Client: My target is a tail assembly chaperone from Microbacterium: MNNEDFDLDALLAEADDLIANREPELVDVKLGKRMVGVRYMPMSGTDWRTLTLKHPPRPDIRQDLNLGYNVDAVAAAYTDVVLIDGDKVVSLIRKDAEGNDYSVWPKVYARLTKTGLDDVTASMWAAHERAPERLVVDAGKASPGSRKKKPS

My starting design is a 79-residue minibinder: MNLEELLKLEKRKKKELQKVRRAMFHLYSNNFSNHEDGDANPKGKKVIKEIERISEEYLEVYKQVRKAKAKEKREKKKQ

The two are predicted to dock like this:
């Protein structure tokens, strides 16, 4: 118990701050004859896990099998996507005949070029699968007690 | 650097980032059944370092563009 400086409440507050201050991801794509930005916020680990579990890999698609999820279905099902046209933020939320909100992001996704699809899917993979994996590679072989931290 | 120069730099850095992310995505999704095999491979290690460097450079330019846009907007309101 003595000399223990683990503080769960402080760590939870720090994690909340990182989530609150996360930077959006922005992917330039061609839509029709225009270049627009696709802007999305990275998900929490649990939200990303839930999304990828809902869309299992297609059994005849090697890329899906290697990644462990349906690459296209996950990207098209992503919530909270807007388009950026110069300085203008364009909402993708529409209303149906009953007044309910729905996203037209899947319609936009379906009309991207192959390069645009590749760039969107690669961005989402990198943001959710590589940043945590990078930390695991660095930390997974290190001693748990090995730290160099100085208080300010 | 003025806003016009920052916007051109941002576009170049974003294009670099998208290109490297796409290359890593294709390398990993077509050649490895899990990320640990790619991360242990010398080519994977090089790409990880390159993405980290390019990502940091892009983020810095992106923040500078946001700051420059906000400054220009405030100065226009004063006019």
């Amino acid at each position: 118990m003595n000399n223990e400086d683990f503080d769960l409440d402080a760590l939870l507050a720090e994690a909340d701050d990182l989530i609150a201050n996360r930077e959006p991801e922005l992917v330039d794509v061609k839509l029709g004859k225009r270049m627009v930005g696709v802007r999305y916020m990275p998900m929490s680990g649990t939200d990303w896990r839930t999304l990828t579990l809902k869309h299992p890999p297609r059994p005849d698609i090697r890329q899906d099998l290697n990644l462990g999820y349906n690459v296209d279905a996950v990207a098209a099902a992503y919530t909270d996507v807007v388009l950026i046209d110069g300085d203008k933020v364009v909402s993708l939320i529409r209303k149906d005949a009953e007044g309910n909100d729905y996203s037209v992001w899947p319609k936009v996704y379906a009309r991207l070029t192959k390069t645009g699809l590749d760039d969107v899917t690669a961005s989402m993979w990198a943001a959710h699968e590589r940043a945590p994996e990078r930390l695991v590679v660095d930390a997974g072989k290190a001693s748990p007690g090995s730290r160099k931290k100085k208080p300010s | 650097m003025n806003l016009e120069e920052l916007l051109k730099l941002e576009k170049r850095k974003k294009k670099e980032l998208q290109k490297v992310r796409r290359a890593m995505f294709h390398l990993y999704s077509n050649n490895f059944s899990n990320h640990e095999d790619g991360d242990a491979n010398p080519k994977g290690k090089k790409v990880i370092k390159e993405i980290e460097r390019i990502s940091e450079e892009y983020l810095e330019v992106y923040k500078q563009v946001r700051k420059a846009k906000a400054k220009e907007k405030r100065e226009k309101k004063k006019q």

What does the site look like?

Consultant: The binder's first helix sets Phe25 against a largely hydrophobic patch that includes target Leu67, Val71 and Trp125. Its basic side chains pair with target Glu25, Asp28 and Asp119, while the second helix meets target Arg130. All structures and outcomes here are computed, not measured.

Client: Does arginine 22 to tryptophan, with serine 33 to glutamine, make this a weaker binder?

Consultant: Yes, it is predicted to be far weaker, so the start remains the current lead. Binder Arg22 lies against target Asp118 and pairs with Asp119, while loop residue Ser33 grazes target Asn66. The variant cannot be placed reliably, and this trial alone cannot separate the mutations.

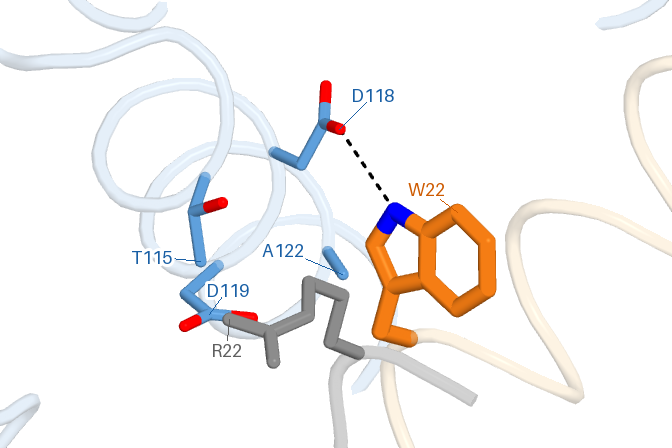
Arginine 22 to tryptophan, old side chain gray and new orange, with target Thr115, Asp118, Asp119 and Ala122 in blue. Only one of the repeated predictions is pictured each time, with dashes for its possible hydrogen bonds; the discussion ignores those that don't recur across predictions.

Client: Could lysine 14 to arginine weaken the interaction?

Consultant: Unlikely; predicted binding is far stronger, making this the current lead. Both side chains reach from the first helix to touch target Leu26 and form a salt bridge with Asp28. Arginine's broad guanidinium may suit that carboxylate better, but the unchanged contacts don't explain so large a gain.

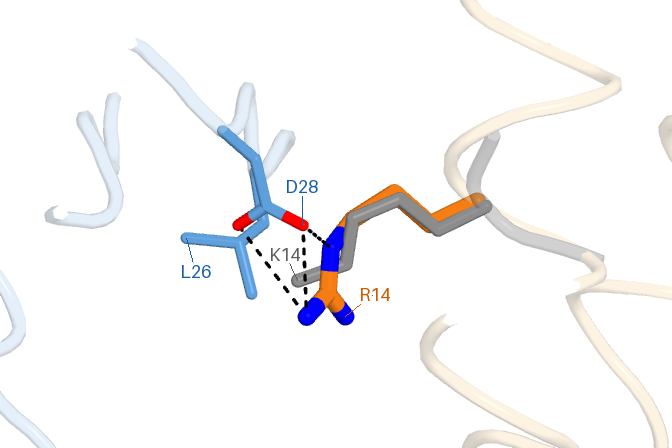
Lysine 14 to arginine, beside target Leu26 and Asp28.

Client: True or false: histidine 26 to methionine plus histidine 35 to phenylalanine changes binding very little.

Consultant: False; modelled binding deteriorates. Binder position 26 only skims the target either way. In the second helix, His35 hydrogen-bonds to target Trp125 and Arg130, whereas Phe35 finds no lasting contact. The binder shifts, and its Asp39 loses a salt bridge to Arg130. Either mutation could contribute.

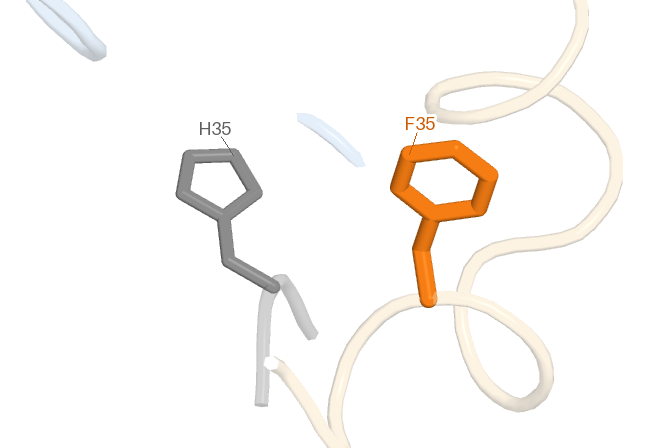
Histidine 35 to phenylalanine, with the old binder overlaid on the new pose.

Client: Up, down or flat for tyrosine 62 to lysine?

Consultant: Flat, in the prediction, so it is set aside. This third-helix position trades packing against target Glu23 for a salt bridge with it, apparently an even exchange.

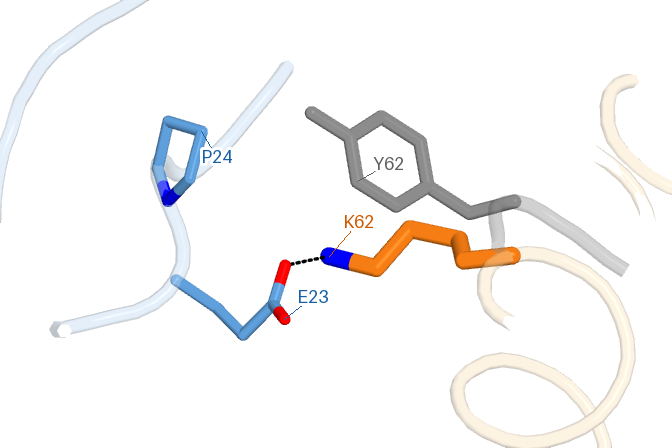
Tyrosine 62 to lysine, near target Glu23 and Pro24.

Client: Does serine 33 to glutamine alone weaken binding?

Consultant: No, expected binding is about the same, and serine stays. Either residue just brushes target Asn66, though binder Asn30 loses its backbone hydrogen bond to target Arg62. This suggests that bulky Trp22, beside the target's aspartates, is the problem in the first trial.

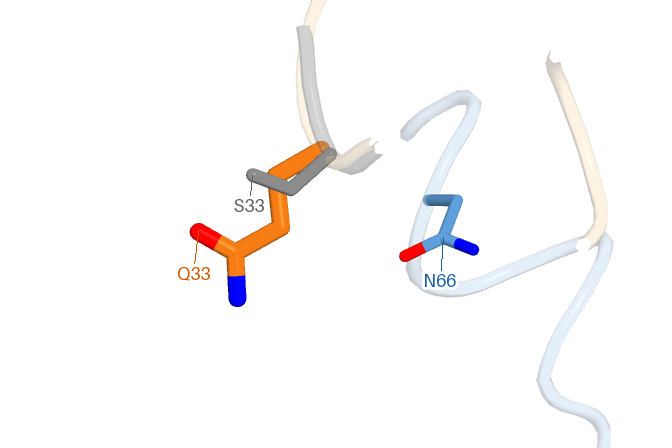
Serine 33 to glutamine, beside target Asn66.

Client: Could serine 33 to asparagine weaken it?

Consultant: Yes, weaker binding is predicted. Binder Asn33 makes no stable contact, and His35 loses its hold on target Trp125 and its packing against Glu129. Since glutamine is tolerated, asparagine's distinctive backbone preferences may be altering the loop.

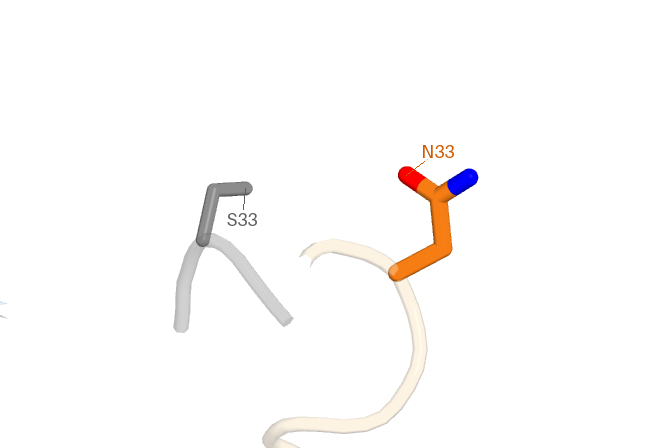
Serine 33 to asparagine, with the old binder overlaid on the new pose.

Client: True or false: arginine 21 to phenylalanine makes little difference.

Consultant: False; computed binding worsens. From the first helix, the ring rests on target Ala122, Ser123 and Ala126, but arginine's salt bridge to Glu25 is gone, and binder His35 leaves target Trp125. Extra packing apparently cannot repay those losses.

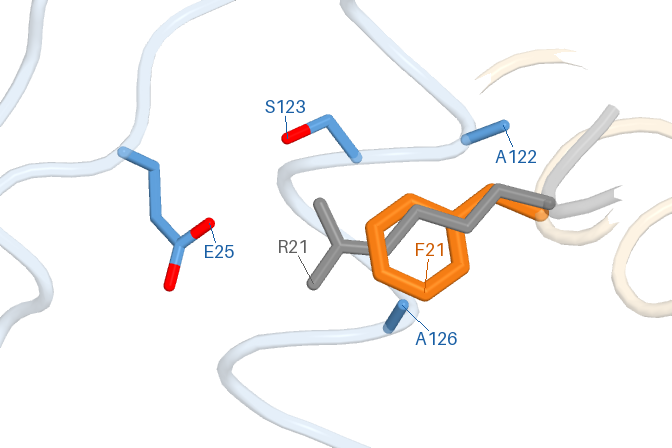
Arginine 21 to phenylalanine, with target Glu25, Ala122, Ser123 and Ala126.

Client: Up, down or flat for glycine 38 to phenylalanine?

Consultant: Up, by prediction, and this becomes the current lead. Glycine offers no side chain, whereas Phe38 extends from the second helix onto target Arg130. Aromatic faces favor arginine's flat, charged group, which plausibly explains the gain. Binder Tyr28 also reaches target Leu67, though binder His35 loses its hydrogen bond to target Trp125.

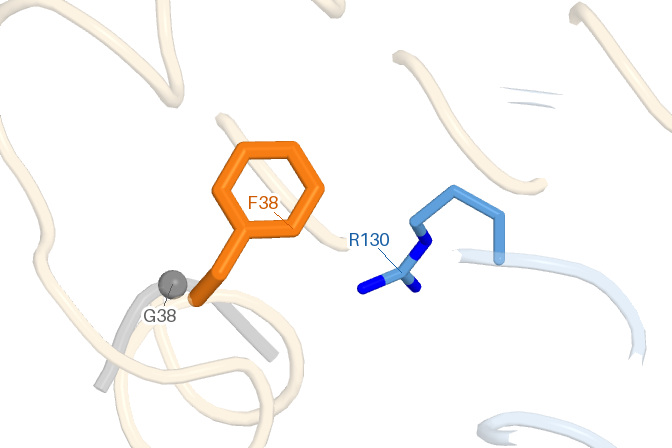
Glycine 38 to phenylalanine, beside target Arg130.

Client: Does phenylalanine 32 to arginine, with serine 33 to asparagine, give a weaker binder?

Consultant: Yes, weaker in the model. Loop position 32 still only grazes target Asn66, and Asn33 loses even that touch. Binder His35 and Phe38 lose contacts with target Arg130. Asn33 is unfavorable alone, so Arg32's share is unclear.

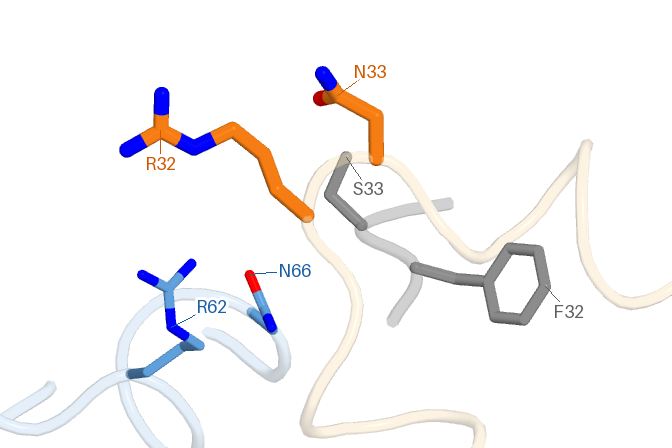
Phenylalanine 32 to arginine and serine 33 to asparagine, near target Arg62 and Asn66, with the old binder overlaid on the new pose.

Client: Could histidine 35 to asparagine weaken the interaction?

Consultant: Unlikely; it is expected to stay similar, and histidine is kept. Asparagine gives up the packing on target Trp125 but still hydrogen-bonds to Arg130 and the backbone of Glu129, so a smaller polar group seems sufficient.

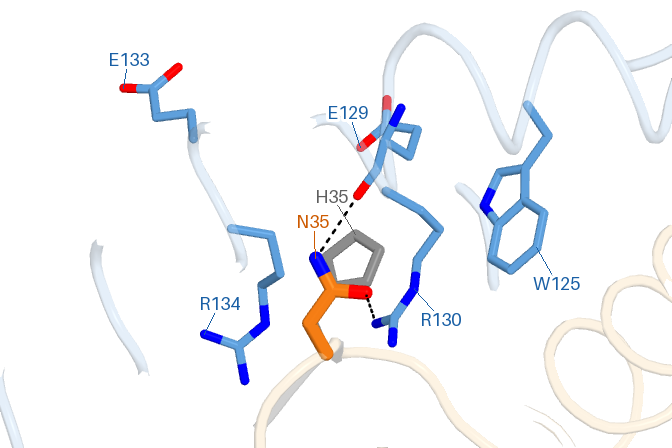
Histidine 35 to asparagine, with target Trp125, Glu129 and Arg130.

Client: True or false: glutamate 52 to alanine changes binding very little.

Consultant: True, as modelled, so the current lead stands. Alanine removes this third-helix position's packing and salt bridge with target Arg134. Such pairs can be worth little when water competes for both charges, as it may here.

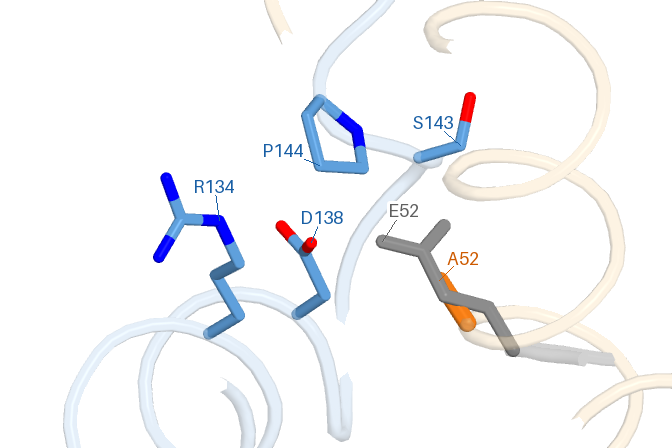
Glutamate 52 to alanine, near target Arg134 and Asp138.

Client: Up, down or flat for isoleucine 51 to tyrosine together with tyrosine 62 to lysine?

Consultant: Predicted binding goes up, and both join the current lead. Binder Ile51 has no regular partner, but Tyr51 lies against target Arg130 and hydrogen-bonds to its backbone. Binder Lys62 again trades packing for a salt bridge with target Glu23, and binder Arg21 gains a hydrogen bond to target Ser123. Lys62 alone is neutral in an earlier design, so Tyr51 probably drives the gain.

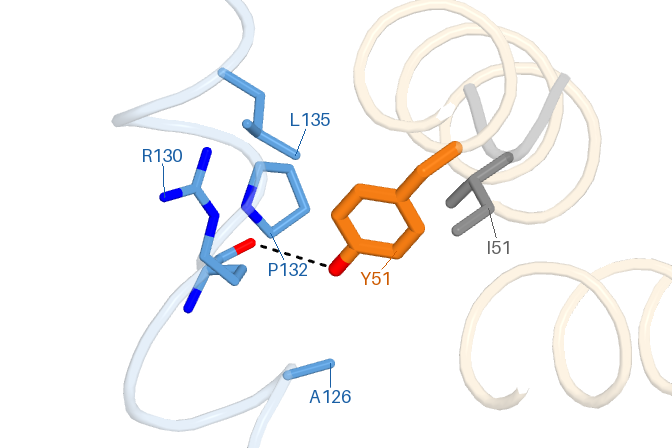
Isoleucine 51 to tyrosine, with target Ala126, Arg130, Pro132 and Leu135.

Client: Does histidine 35 to phenylalanine, now by itself, weaken the binder?

Consultant: No, computed binding is essentially unchanged, and histidine stays. The new ring loses the hydrogen bonds but still rests on target Trp125, Glu129 and Arg130, although binder Phe38 slips off Arg130. Packing seems enough here. The earlier decline may reflect Met26, or the absence of Phe38 and Tyr51.

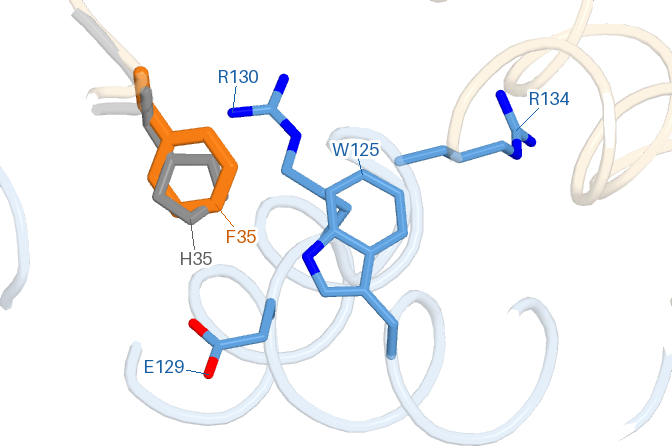
Histidine 35 to phenylalanine, with target Trp125, Glu129, Arg130 and Arg134.

Client: Could arginine 22 to serine weaken the interaction?

Consultant: Unlikely; the prediction is similar, and arginine is retained. Serine replaces the salt bridge to target Asp119 with a hydrogen bond, while contacts around binder Arg21 and Tyr51 rearrange. Positive charge looks dispensable here, so tryptophan's apparent trouble is more likely its bulk.

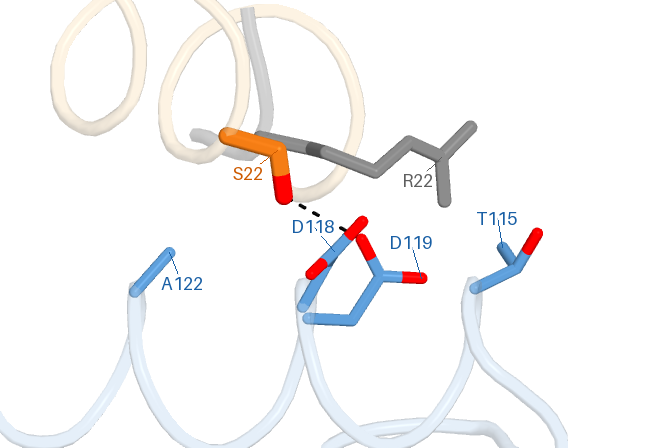
Arginine 22 to serine, with target Thr115, Asp118, Asp119 and Ala122.

Client: True or false: glutamine 64 to glutamate has little effect.

Consultant: True; predicted binding holds level, and the mutation is not kept. Neither residue at this third-helix position engages the target, so the added charge presumably has no partner there.

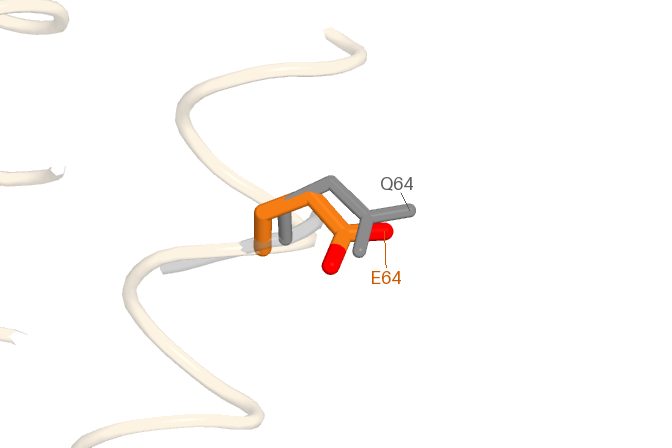
Glutamine 64 to glutamate, with no target residue near enough to draw.

Client: Up, down or flat for phenylalanine 32 to isoleucine plus phenylalanine 38 to aspartate?

Consultant: Sharply down, the model predicts. Binder Ile32 trades a glancing touch on target Asn66 for packing against Arg62, but Asp38 loses the ring's contact with target Arg130 despite its complementary charge. Binder Tyr28 and His35 also shed contacts. Losing Phe38 is a plausible cause, though the mutations aren't separated.

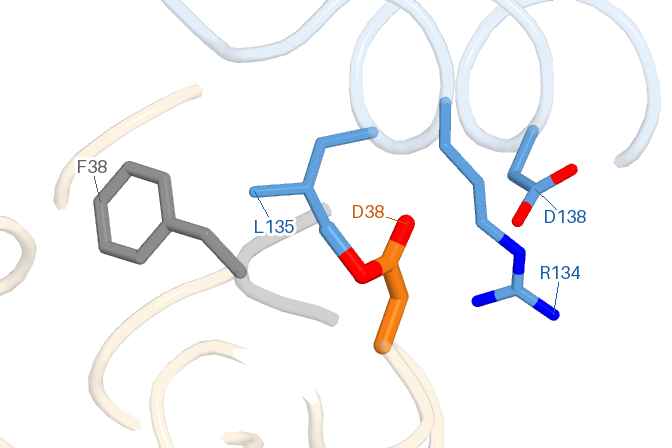
Phenylalanine 38 to aspartate, near target Arg134, Leu135 and Asp138, with the old binder overlaid on the new pose.

Client: Which design ranks best overall?

Consultant: The one carrying Arg14, Phe38, Tyr51 and Lys62, which has a confidently modelled interface and is predicted to bind far better than the start: MNLEELLKLEKRKRKELQKVRRAMFHLYSNNFSNHEDFDANPKGKKVIKEYERISEEYLEVKKQVRKAKAKEKREKKKQ

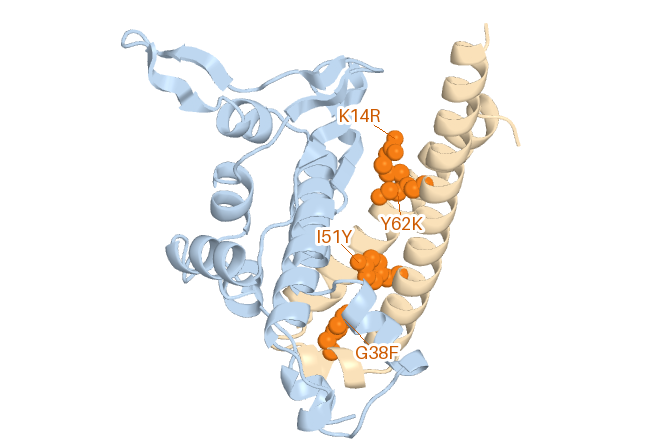
The final complex, target pale blue and binder pale orange, with side chains that differ from the start as orange spheres.

Client: So what does this target want from a binder?

Consultant: The predictions favor arginines at binder positions 14 and 21, facing target Asp28 and Glu25, and aromatic rings at 38 and probably 51, around target Arg130. Binder Phe25 and Tyr28 cover the hydrophobic patch, flanked by hydrogen bonds from Gln18 and Ser29, though no trial tests these.

Binder position 22 accepts arginine or serine, 62 tyrosine or lysine, and 35 histidine, asparagine or, in the best design, phenylalanine. The changes at 52 and 64 matter little. The predictions argue against asparagine at 33 and phenylalanine at 21 and, less directly, against tryptophan at 22 and aspartate at 38.